# An antibody Fv against glutaredoxin-2

A phenylalanine on a strand of mitochondrial glutaredoxin-2, the amniote protein targeted here, lay where two heavy-chain loops of the starting antibody Fv met. Around it, the site took in neighbouring strand residues, short loops and the faces of several helices. Structures and outcomes alike were computed rather than measured, each edit being judged by how a predictive model scored the interface.

Target sequence: MGNSVSTVGLSNDTAANQIQEIISDNCVVIFSKTTCPYCNMAKKLFEDMNINYTAVELDINTNGSQFQDILEQMTGGRTVPRVFVNGTFVGGATDTKRLHEEGKLLPLVHQCQVKGKTQTAM

Starting Fv: VH: QVQLVQSGAEVKKPGSSVKVSCKASGGIFEVSLYSWVRQAPGQGLEYLGYIRPLNGLTNYNEKFKGRVTITADKSTSTAYMELSSLRSEDTAVYYCARQQESGYFFFLGFDVWGQGTMVTVSS VL: DVVMTQSPLSLPVTLGQPASISCRSSQSLVLFNGYTSLNWFQQRPGQSPRRLIYKVSNRASGVPDRFSGSGSGTDFTLKISRVEAEDVGVYYCMQSLQGTATFGQGTKLEIK

Binder residues carry H: for the heavy chain or L: for the light chain, and target residues have no prefix. Numbering is sequential along each chain and follows no antibody scheme. Each candidate was made from the best design up to that point, called the parent.

In the starting model, CDR-H1 lay against Thr88, Val90, Lys104 and Leu108, and CDR-H2 against the phenylalanine, Phe89, and Val90. CDR-H3 reached Gln20, Met74 and Phe89, while L:Phe32 in CDR-L1 rested on Asp13 and Ala16.

## The heavy-chain loops around Phe89 and Lys104

Candidate 1 changed H:Ile28 to Phe in CDR-H1 and H:Arg52 to Tyr in CDR-H2, and scored below the parent. The isoleucine had lain against Lys104 and Leu108, whereas the arginine had no consistent partner. The variant could not be placed reliably on the target, so its contacts were unknown and neither edit could be singled out.

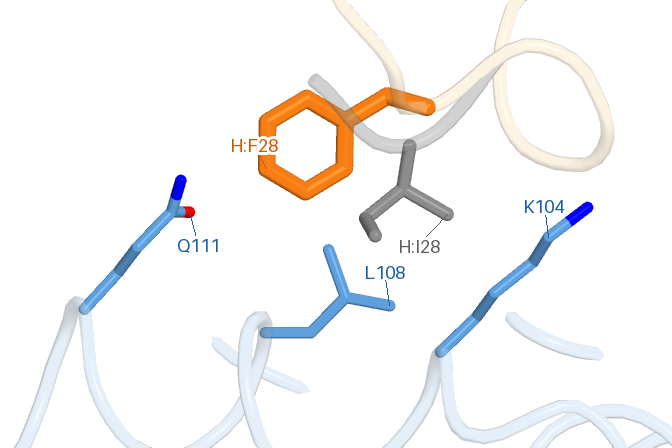
H:Ile28 to Phe beside Lys104, Leu108 and Gln111, with the old side chain in gray, the new one in orange and target residues in blue. Dashes in these pictures mark polar contacts in a single prediction; the text goes by what most predictions agree on, which may be fewer bonds.

In candidate 2, H:Asn55 to Glu was predicted to be damaging. This CDR-H2 asparagine had only grazed Thr75. Glutamate added length and a negative charge, which may have been hard to accommodate there, but the modelled complex was too uncertain to show a cause.

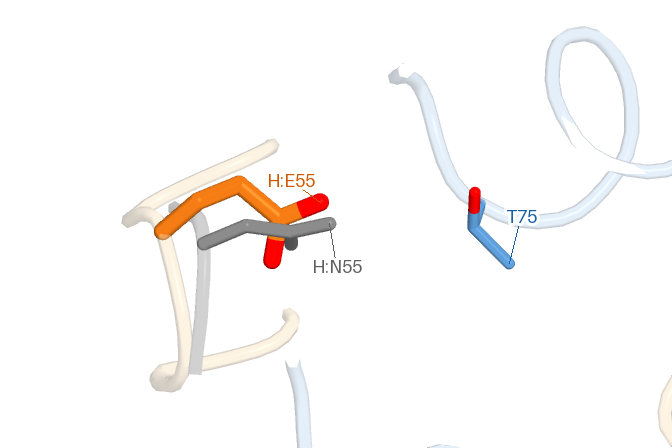
H:Asn55 to Glu near Thr75, with the variant laid onto the parent's pose.

With H:Leu54 to Thr, candidate 3, predicted affinity decreased. The CDR-H2 leucine had covered Phe89 and Val90, a hydrophobic stretch of strand. Threonine is shorter and partly polar, so it probably covered this patch less well, although no dependable arrangement emerged to confirm that.

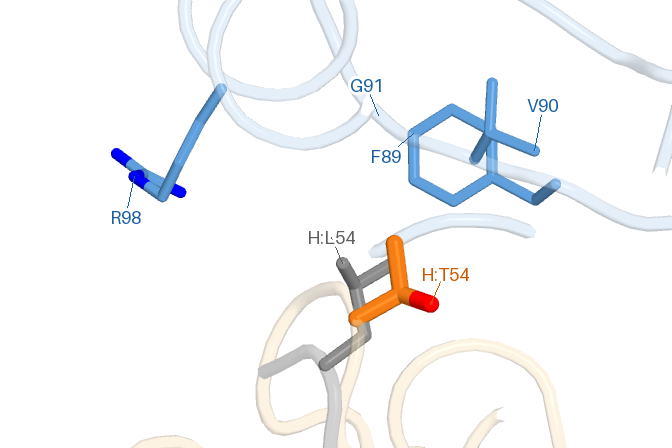
H:Leu54 to Thr with Phe89, Val90, Gly91 and Arg98.

Candidate 4 paired H:Glu30 to Ile in CDR-H1 with H:Gly103 to His in CDR-H3, and was inferior by the score. The glutamate had formed a salt bridge with Lys104, despite lying near the like charge of Glu102. The glycine had brushed Gln20, Ile23 and Gly87. Either the lost charge pairing or the added bulk could have been responsible, and the variant's position remained unresolved.

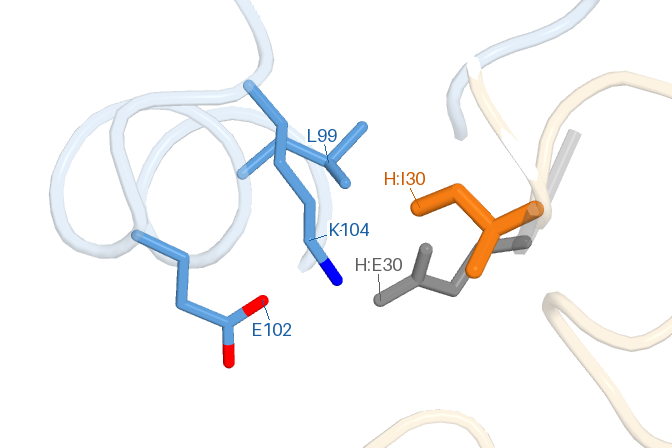
H:Glu30 to Ile near Leu99, Glu102 and Lys104, with the variant superimposed on the parent's pose.

H:Ile28 to Leu, candidate 5, scored below the parent. Leucine kept the size and hydrophobicity of the side chain facing Lys104 and Leu108 but moved its branch point. This suggested that shape mattered here, though the prediction offered no trustworthy contacts for the leucine.

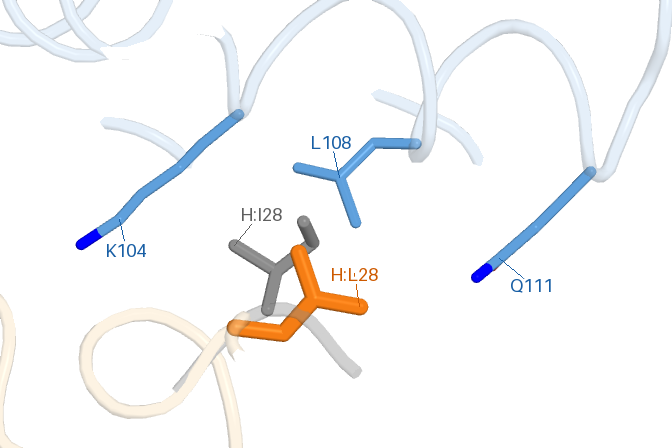
H:Ile28 to Leu beside Lys104, Leu108 and Gln111.

Candidate 6 carried H:Arg52 to Phe alone, and its predicted affinity decreased. The arginine had made no stable contact and the variant had no reliable placement, so contacts did not explain the result. Both candidates with an aromatic ring here fell short, but only this one isolated the position.

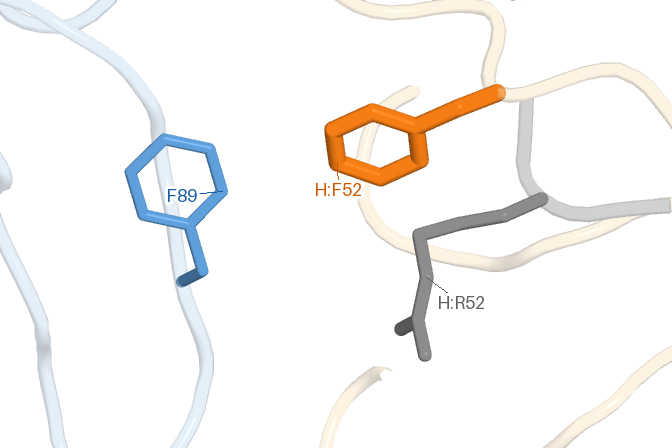
H:Arg52 to Phe near Phe89.

Together, H:Ile28 to Phe and H:Glu30 to Asp were predicted to be damaging in candidate 7. Both original residues had leaned on Lys104. A ring may have fitted poorly in place of isoleucine, and the shorter aspartate may have struggled to keep the salt bridge. With the docking uncertain, these explanations could not be separated.

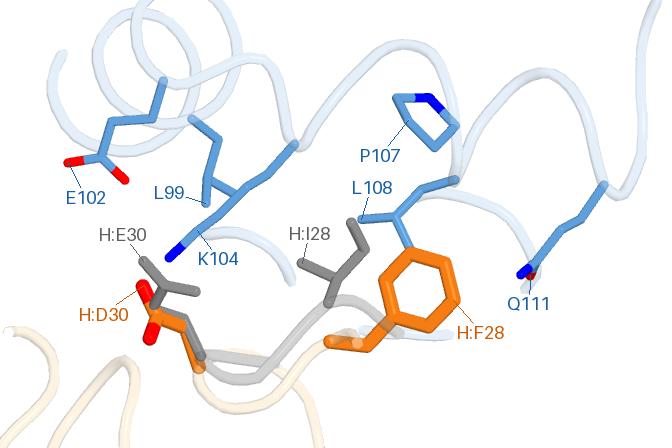
H:Ile28 to Phe and H:Glu30 to Asp among Leu99, Glu102, Lys104 and Leu108.

Candidate 8, with H:Asn55 to Ser and H:Tyr104 to Ser, was inferior to the parent by the score. The asparagine had been marginal to the interface, but the CDR-H3 tyrosine had rested on Met74 and Phe89 while its backbone hydrogen-bonded to Gln20. Losing that ring was a plausible cost, though the edits were not tested apart and the model settled on no clear complex.

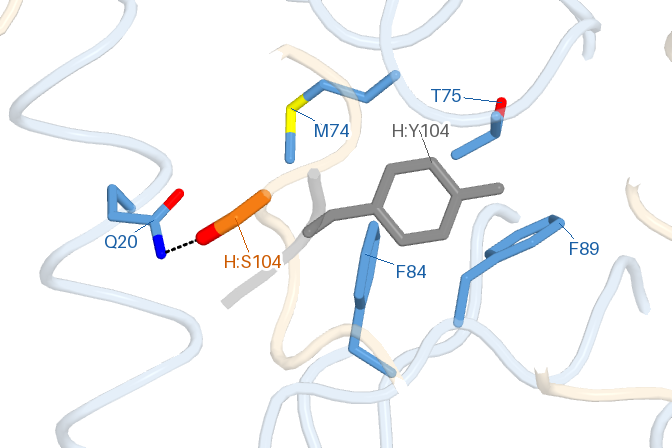
H:Tyr104 to Ser with Gln20, Met74, Thr75, Phe84 and Phe89.

## CDR-H3 between the Gln20 helix and the Gly87 loop

Candidate 9 changed H:Phe105 to Tyr and scored far above the parent, which was still the starting design. The phenylalanine had only skimmed Met74, whereas the tyrosine lay against Ala16, and the Fv shifted on the target. In CDR-H2, H:Arg52 now hydrogen-bonded to the Met74 backbone and lay on Phe89, and H:Leu57 met Gly76. One added hydroxyl thus appeared to favor a different seating, with effects beyond its own loop. This candidate became the parent.

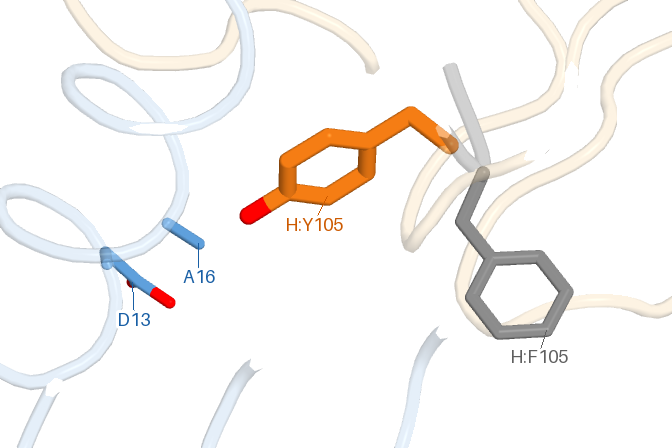
H:Phe105 to Tyr near Asp13 and Ala16, with the old binder laid onto the new pose.

With H:Ser102 to Lys, candidate 10, predicted affinity increased. The serine had made only glancing contact with Phe84, Gly87, Thr88 and Phe89. The lysine hydrogen-bonded to the backbone of Asn86 and, through its own backbone, to Gln20. The backbone bond from H:Tyr104 to Gln20 also returned. A long side chain ending in a hydrogen-bond donor probably reached the target loop where serine could not. The edit was carried forward.

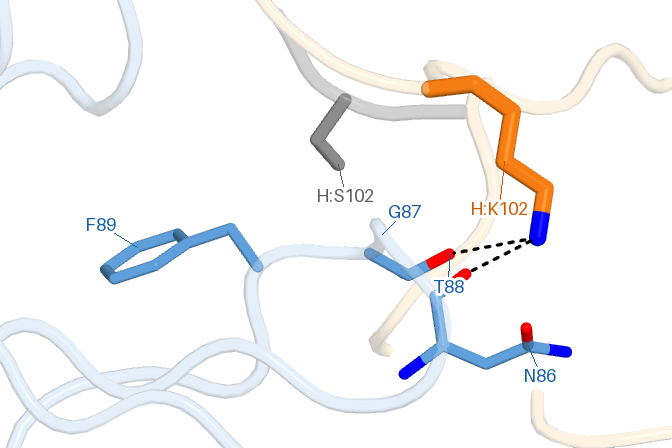
H:Ser102 to Lys beside Asn86, Gly87, Thr88 and Phe89.

Candidate 11 combined H:Glu101 to Gln with H:Leu108 to Glu, both in CDR-H3, and was superior by the score. H:Gln101 stayed at the fringe of Met74, Gly87 and Thr88, as the glutamate had, and neither H:Leu108 nor H:Glu108 had a steady target partner. Elsewhere, H:Lys102 settled against Gly87, H:Tyr105 gained packing with Ala16 and a hydrogen bond to Asn17, and L:Phe32 left Ala16. The benefit may have been indirect, through loop shape or charge distribution, and could not be assigned to either edit. Both passed into the new parent.

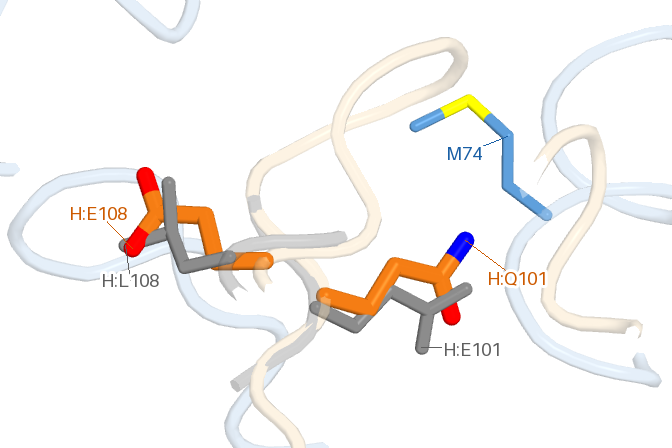
H:Glu101 to Gln and H:Leu108 to Glu, shown with Met74.

H:Val31 to Ser in CDR-H1 and H:Tyr104 to Val put candidate 12 far below the parent in score. H:Val31 had nestled against Thr88, Val90 and the target's Leu108, whereas serine made only faint contact with the strand. H:Tyr104 had by now come to lie on Ala16, Ile70 and Met74. Its replacement touched Ala16, Gln73 and Met74 but lacked the Ile70 contact and the hydrogen bonds to Gln73 and Gln20. H:Leu54 also lost Val90, H:Tyr105 lost Ala16, and H:Gly103 lost its backbone bond to Gly87. Shrinking both side chains seemed to loosen the interface broadly, with the share of each unknown.

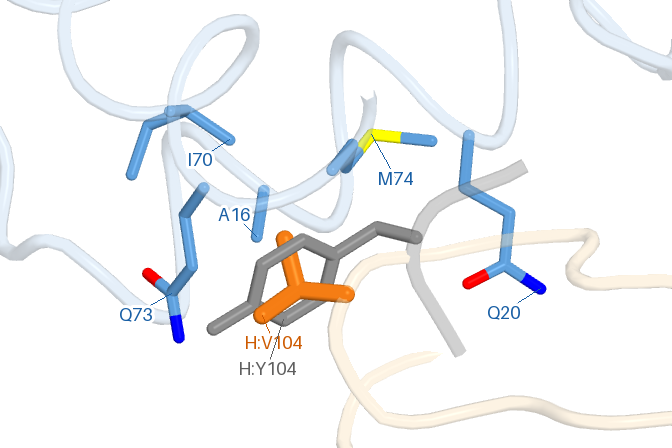
H:Tyr104 to Val among Ala16, Gln20, Ile70, Gln73 and Met74.

Candidate 13 returned H:Tyr105 to Phe, an edit predicted to be damaging. The ring still lay along Ala16, Asn17 and Gln20, and the backbone bond to Gln20 survived. Only the hydrogen bond to Asn17 disappeared, which suggested that the hydroxyl contributed something of its own on this partly polar helix face.

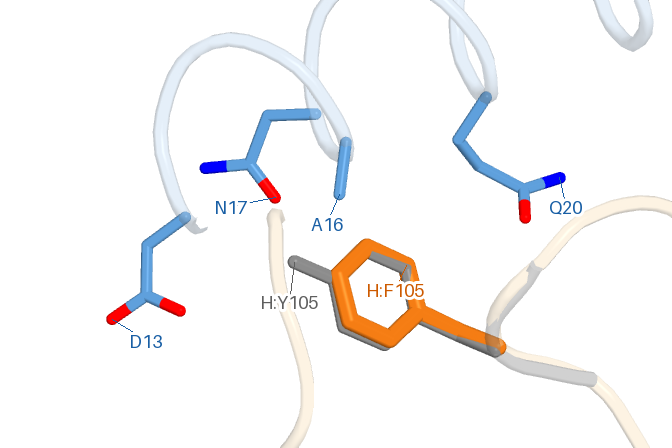
H:Tyr105 to Phe beside Asp13, Ala16, Asn17 and Gln20.

After H:Leu57 to Tyr and H:Tyr104 to Asn in candidate 14, predicted affinity decreased. H:Tyr57 met Gly76 just as leucine had. H:Asn104 retained Met74 and the backbone bond to Gln20 but gave up Ala16, Ile70 and Gln73, and the adjacent H:Tyr105 lost its hold on Ala16 and Asn17. New contacts from H:Arg52 to Thr75 and from H:Gln101 to the Met74 backbone apparently did not compensate. The result fitted a need for the large ring of H:Tyr104, without isolating it.

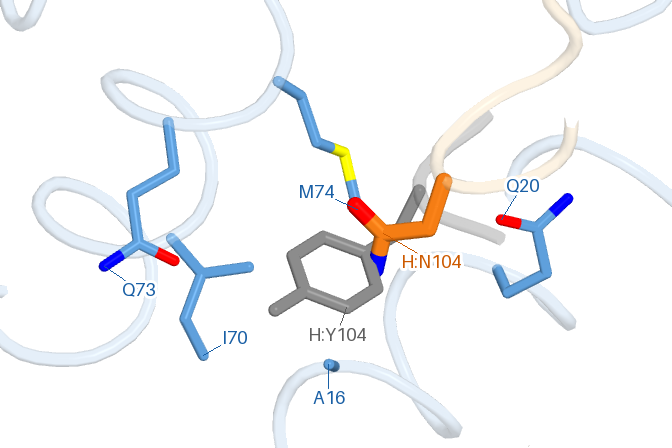
H:Tyr104 to Asn among Ala16, Gln20, Ile70, Gln73 and Met74.

Candidate 15, H:Gly103 to Tyr, was far inferior by the score. The glycine had formed a backbone-to-backbone hydrogen bond with Gly87. Tyrosine lay against Gln20 instead, and the neighbouring H:Lys102 lost its contacts with Asn86, Gly87 and Thr88, although L:Phe32 picked up Asp13. The bulky side chain most likely kept CDR-H3 from approaching the target loop closely.

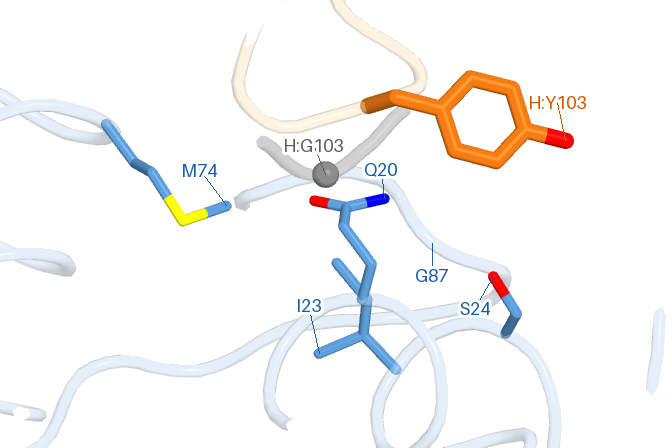
H:Gly103 to Tyr with Gln20, Ile23, Ser24, Met74 and Gly87.

In candidate 16, H:Gln101 to Glu together with H:Gly103 to Ala was predicted to be severely damaging. The glutamate kept the same light contacts as glutamine, while alanine lost the backbone bond and only grazed Gln20 and Gly87. H:Lys102 let go of Gly87 and Thr88, and Ala16 was met by L:Phe32 instead of H:Tyr105. Even a methyl group may have been too much in place of glycine, although the restored negative charge could also have contributed.

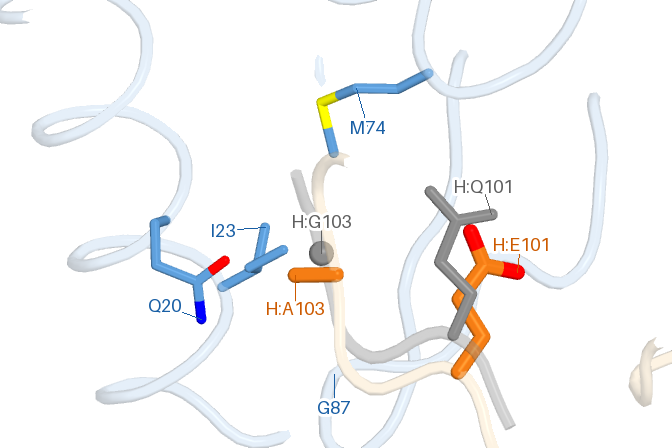
H:Gly103 to Ala and H:Gln101 to Glu near Gln20, Ile23, Met74 and Gly87.

## The whole interface

Candidate 11 was the best design overall, scoring far above the start with a confidently predicted interface. It carried H:Glu101 to Gln, H:Ser102 to Lys, H:Phe105 to Tyr and H:Leu108 to Glu, all in CDR-H3.

Final Fv: VH: QVQLVQSGAEVKKPGSSVKVSCKASGGIFEVSLYSWVRQAPGQGLEYLGYIRPLNGLTNYNEKFKGRVTITADKSTSTAYMELSSLRSEDTAVYYCARQQQKGYYFFEGFDVWGQGTMVTVSS VL: DVVMTQSPLSLPVTLGQPASISCRSSQSLVLFNGYTSLNWFQQRPGQSPRRLIYKVSNRASGVPDRFSGSGSGTDFTLKISRVEAEDVGVYYCMQSLQGTATFGQGTKLEIK

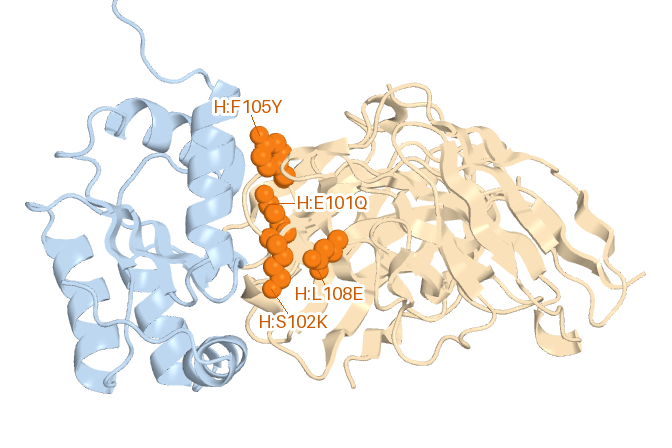
The final complex, with the target in pale blue, the binder in pale orange and the side chains that differ from the start as orange spheres.

The predictions favored a CDR-H3 that bridged the Gln20 helix and the Gly87 loop with hydrogen bonds, many involving backbone. The clearest preferences were a long donor at H:Lys102, room for close backbone pairing at H:Gly103, and a hydroxyl-bearing ring at H:Tyr105 facing Asn17. A large aromatic at H:Tyr104 also appeared to suit Ile70, Gln73 and Met74, though it was only ever changed alongside another residue. H:Gln101 and H:Glu108 were favored as a pair, with no clear direct role.

Across the strand and the Lys104 helix, the models favored aliphatic side chains at H:Ile28 and H:Leu54 and, less certainly, at H:Val31, with H:Glu30 placed to pair with Lys104. H:Arg52 and H:Asn55 supplied hydrogen bonds to the backbone of Met74 and Thr75 in the final complex. By these predictions, the things to avoid were any side chain at H:Gly103, smaller or more polar residues on the hydrophobic patches, a reshaped H:Ile28, an aromatic in place of H:Arg52, an acid in place of H:Asn55, and loss of the H:Tyr105 hydroxyl.